Biochemist: The target is glucosamine-phosphate N-acetyltransferase from Klosneuvirinae.

Target sequence: MSVYTVSELQKSDYYHGFLQLLEQLTTVCANEITYQAFSDQFDKFKSKVFVVKENGQVIGTAALLVEEKFIHKLASVGHIEDVVVSQEYRDKGIGKLLINHCVEYAKNNGCYKVILNCAEKNIEFYKKCGFTNKNVEMSIYLH

Starting binder: MLIKEIELNGIKVEVSRNEDKDLLIFSYEDRNGDERMESALASEEGLDKAIKILDKEIKEMLSQ

Structural biologist: Every structure here, and every gain, loss or lack of change, is a computational estimate rather than a measurement.

Biochemist: The first trial makes the binder strand mutations I25->L, M37->A and A40->D. What do the original residues touch?

Structural biologist: On the target, I25 rests against E104, M37 covers H101, E104 and Y105, and A40 grazes Y4, T5 and L97. Computed binding goes down sharply, and the binder cannot be placed reliably. Lost methionine packing or a poorly accommodated aspartate could be responsible. The starting design remains the incumbent.

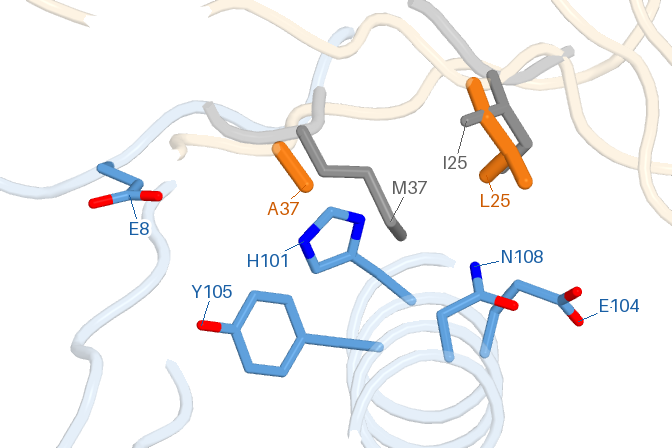
Binder mutations M37->A and I25->L near target H101, E104 and Y105, with old side chains gray, new ones orange and target residues blue. Dashes in these pictures mark polar contacts in a single prediction; the text follows the consensus of the predictions, so the two can differ.

Biochemist: What about K21->T, E35->K and G46->N?

Structural biologist: Loop residue K21 has no stable contact, E35 brushes target E8, and helical G46 skims target M1 and V3. The modelled interaction gets stronger, and all three are kept. T21 hydrogen-bonds to target E104 and, through backbone, to N100. N46 takes over from binder I53 against target V3, while K35 makes no lasting contact. Either new foothold may help.

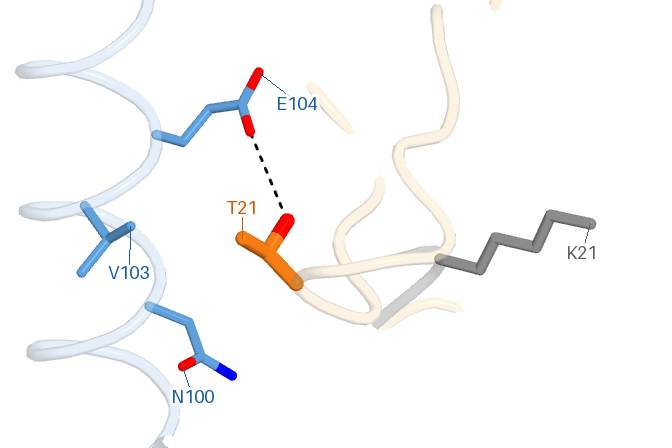
K21->T by target N100, V103 and E104, with the old binder overlaid on the new pose.

Biochemist: And D20->E, in the same loop?

Structural biologist: In the incumbent, D20 only grazes target K107. The mutation is superior by the score and carries forward. The contacts don't explain why: E20 finds no steady partner, and T21 loses its hydrogen bonds, although binder L23 gains packing on target E104.

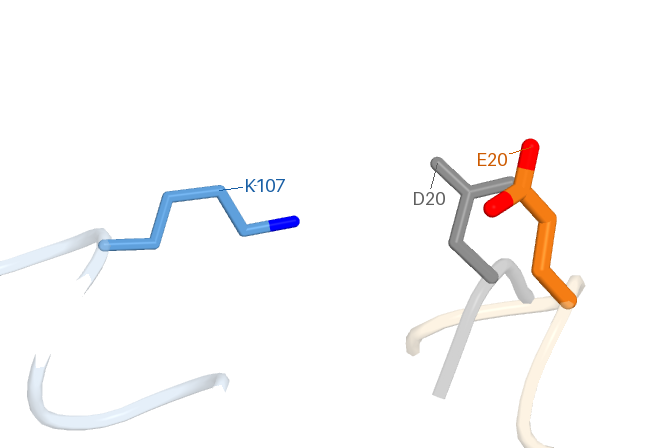
D20->E with target K107.

Biochemist: How does N18->S fare?

Structural biologist: N18, on the second strand, hydrogen-bonds to target E104. Serine is predicted to be advantageous and is retained. It preserves that bond, T21 regains its own, and E20 forms a salt bridge with target K107. The smaller side chain may let the loop settle.

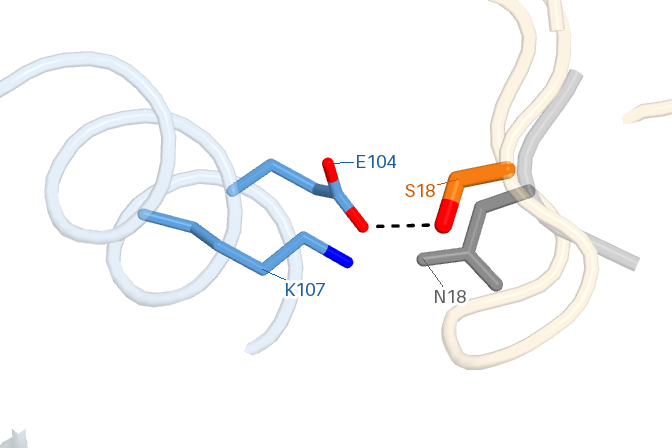
N18->S with target E104 and K107.

Biochemist: What does K35->R do?

Structural biologist: K35, on the fourth strand, just reaches target E8. Computed binding is essentially unchanged, so lysine stays. Arginine makes equally marginal contact, suggesting little depends on this choice.

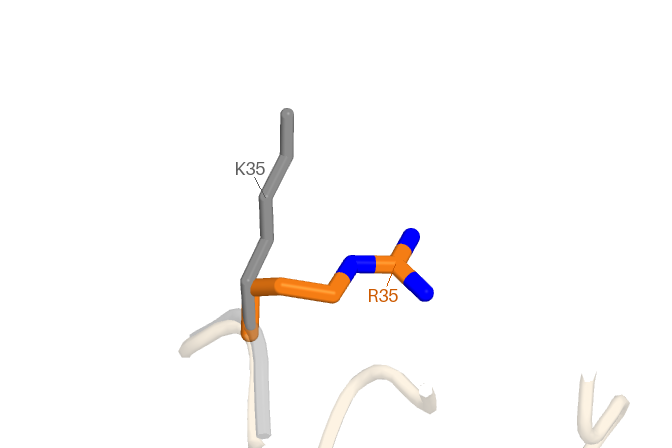
K35->R, with no target residue near enough to draw.

Biochemist: Next come E20->K, L23->F and R36->Q.

Structural biologist: E20 and R36 form salt bridges with target K107 and E8 respectively, and L23 lies against target N100. The combination is predicted to be severely damaging and is dropped. Both bridges vanish, as does T21's hold, though F23 spreads over target K96, L97 and N100, and binder L41 gains contacts. Lost charge pairing or a loop displaced by the ring could be the cause.

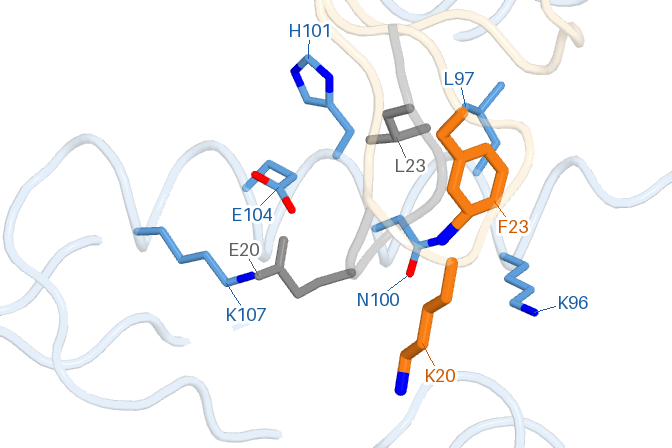
L23->F and E20->K with target K96, L97, N100 and K107.

Biochemist: What happens with M37->I alone?

Structural biologist: M37 spans H101, E104 and Y105 on the target helix. The modelled interaction gets weaker, so methionine stays. Isoleucine merely brushes target V6, H101 and Y105. This patch probably needs a long, flexible side chain, which neither branched isoleucine nor the earlier alanine supplies.

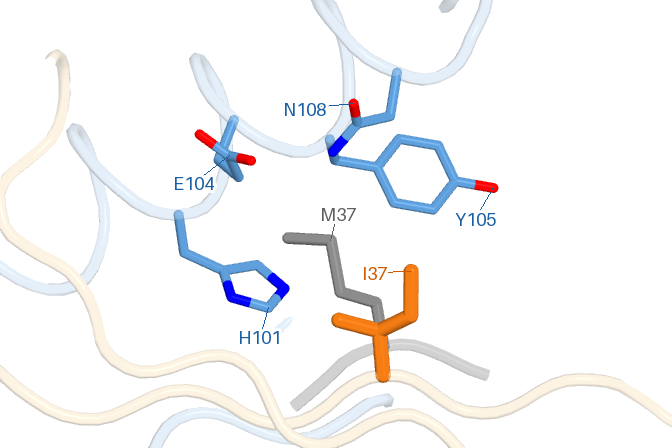
M37->I with target H101, E104 and Y105.

Biochemist: And E57->L, on the binder's helix?

Structural biologist: E57 scarcely meets target S7. Leucine is inferior by the score and is discarded. Its contact is just as faint, leaving the loss unexplained, though an exposed position may prefer a polar residue.

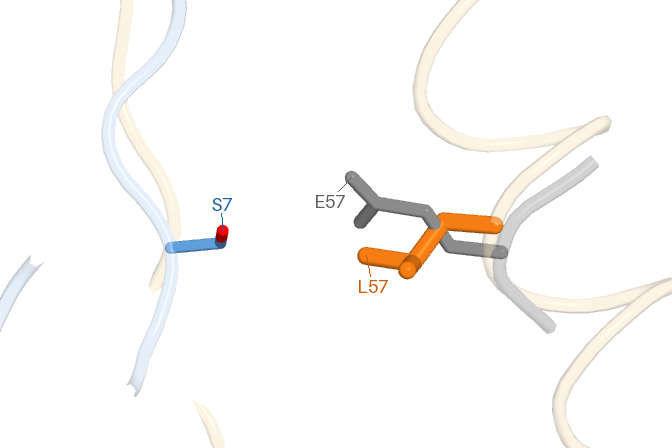
E57->L with target S7.

Biochemist: How about R17->L with T21->Y?

Structural biologist: Strand residue R17 has no regular partner, while T21 bonds to target N100 and E104. Computed binding goes up, making this the incumbent. Y21 keeps the backbone bond, gives up the bond to E104, and lies across target N100, V103 and E104. Broader packing may help, but L17, despite making no steady contact, could contribute too.

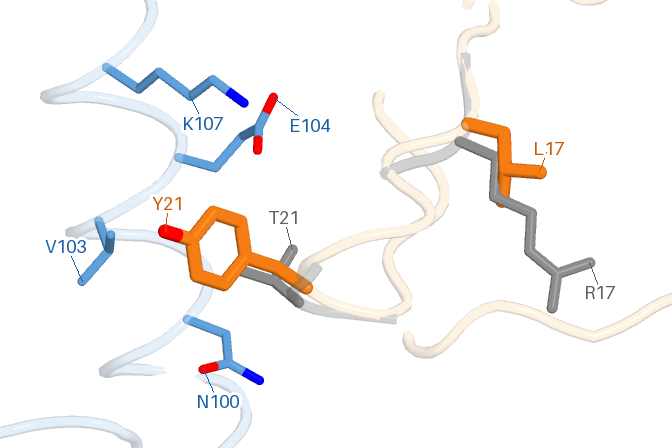
T21->Y and R17->L with target N100, V103, E104 and K107.

Biochemist: What comes of S27->F and E38->N?

Structural biologist: Both sit on strands, S27 without a firm contact and E38 against target S7. The pair is predicted to be tolerated, but is not adopted. F27 grazes target N108, N38 still meets S7, and M37 gains a backbone bond to target E8. Y21 and L23 lose their packing on target E104, perhaps cancelling the gains.

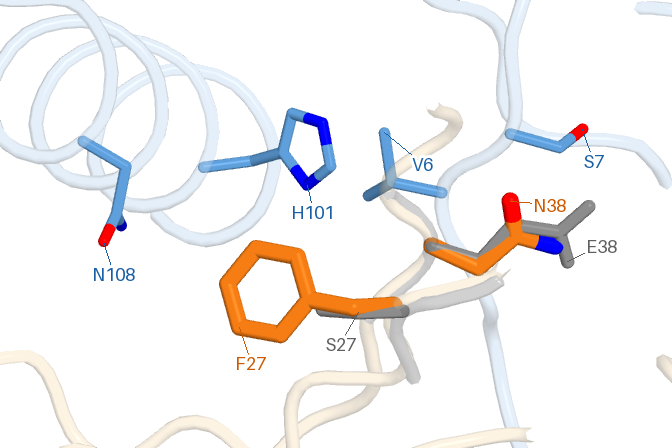
E38->N and S27->F with target V6, S7, H101 and N108.

Biochemist: Suppose Y21->T is paired with E44->P.

Structural biologist: Y21 covers target N100, V103 and E104, while helical E44 has no stable contact. The modelled interaction holds about level, and the incumbent stands. P44 also lacks a partner. T21 keeps the backbone bond and restores the hydrogen bond to E104, which may compensate for the missing ring.

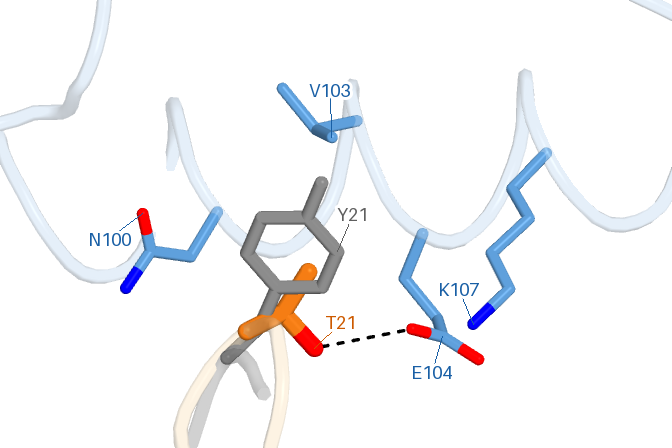
Y21->T with target N100, V103, E104 and K107.

Biochemist: And Y21->T with E38->N?

Structural biologist: Y21 has those same contacts, and E38 leans on target S7. Computed binding goes down, and neither is kept. T21 bonds to target E104 but lacks the backbone bond to N100, while N38 touches target V6 and S7. Binder L23 and I53 lose packing, possibly outweighing new bonds from M37 and E57. Each mutation appeared in a neutral pair, so context seems to matter.

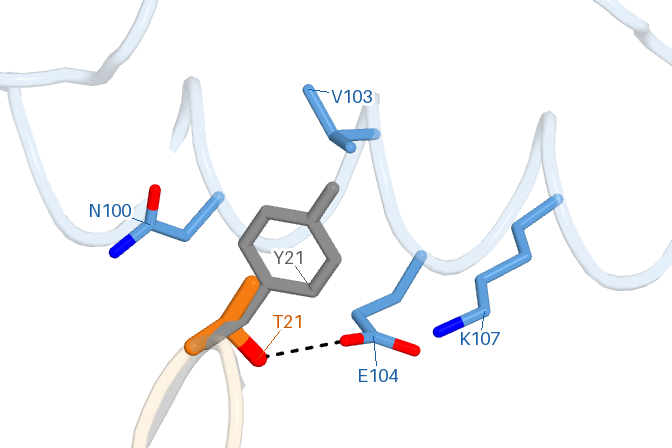
Y21->T alongside target N100, V103 and E104.

Biochemist: What about I25->L, S27->F and A50->F?

Structural biologist: I25 packs against target E104, S27 has no steady partner, and helical A50 brushes target T5. The set is predicted to be damaging and is rejected. L25 still meets E104, F27 reaches target N108, and F50 replaces binder I53 against T5. These contacts offer no clear reason for the decline.

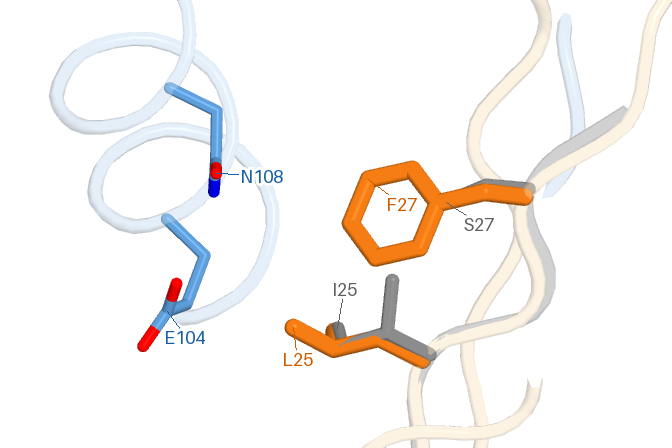
I25->L and S27->F with target E104 and N108.

Biochemist: Now E20->V, A40->E and K49->N.

Structural biologist: E20 pairs with target K107, and A40 skims target V3, Y4, T5 and L97. Helical K49 bonds to the backbone of target M1 and rests on V3. The modelled interaction gets far weaker, with no trustworthy placement, so the incumbent stays. Two polar links are at risk, and as in the first trial, an acid at binder position 40 may fit badly in largely uncharged surroundings.

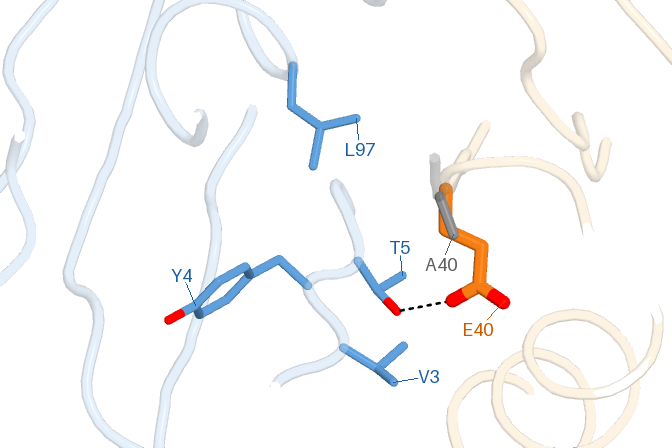
A40->E with target V3, Y4, T5 and L97.

Biochemist: How do F26->L, S43->L and A50->F fare?

Structural biologist: Strand residue F26 and loop residue S43 make no consistent contact, and A50 grazes target T5. This design is superior by the score and becomes the incumbent. F50 again displaces I53 against T5, while neither leucine engages the target. Since F50 also appeared in a losing set, the gain may depend on the leucines adjusting the binder's own packing.

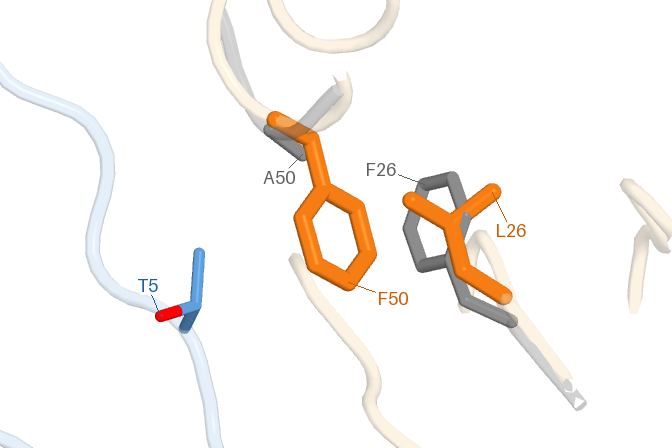
A50->F and F26->L with target T5.

Biochemist: And E38->M?

Structural biologist: E38 sits against target S7. Computed binding goes down, so glutamate stays. Methionine keeps that contact, but binder K49 loses its packing on target V3. This position may prefer a polar residue, although asparagine gave mixed results.

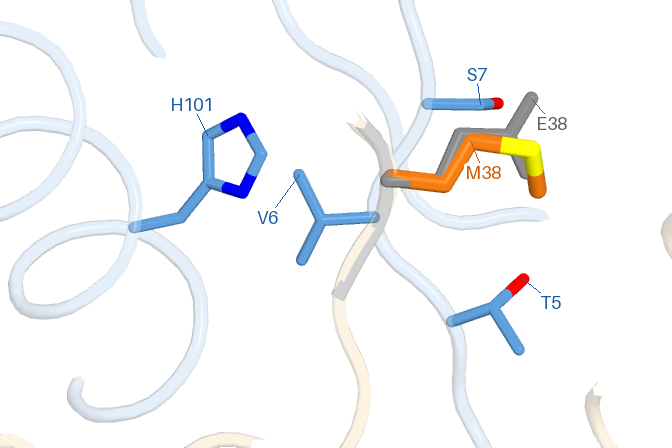
E38->M with target T5, V6, S7 and H101.

Biochemist: Which design is best overall?

Structural biologist: The incumbent after F26->L, S43->L and A50->F. It also carries R17->L, N18->S, D20->E, K21->Y, E35->K and G46->N. Its modelled interaction is far stronger than the starting design's, and its interface is confidently predicted.

Final binder: MLIKEIELNGIKVEVSLSEEYDLLILSYEDRNGDKRMESALALEENLDKFIKILDKEIKEMLSQ

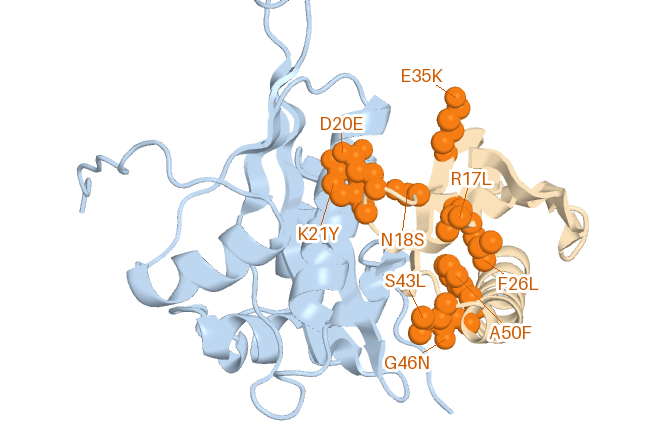
The final complex, with the target pale blue, the binder pale orange and side chains that differ from the start as orange spheres.

Biochemist: So what does this target want from a binder?

Structural biologist: Against the target's helix, the predictions favor long, flexible M37 over H101, E104 and Y105, with aliphatic L23 and I25 nearby. They favor small, polar S18 bonding to target E104, acidic E20 facing target K107, and tyrosine, or in some contexts threonine, at binder position 21 beside target N100.

Along the target's N-terminal stretch, binder S39 pairs backbone to backbone with V6, while also bonding to H101. Positively charged R36 meets target E8, and polar E38 meets S7. From the binder's helix, N46, K49 and F50 cover target M1, V3 and T5.

The predictions argue against shortening or branching binder residue 37, and against the hydrophobic swaps tried at 38 and 57. Acids at 40 and removal of the charges at 20, 36 or 49 also look risky, though those were tested only in combinations.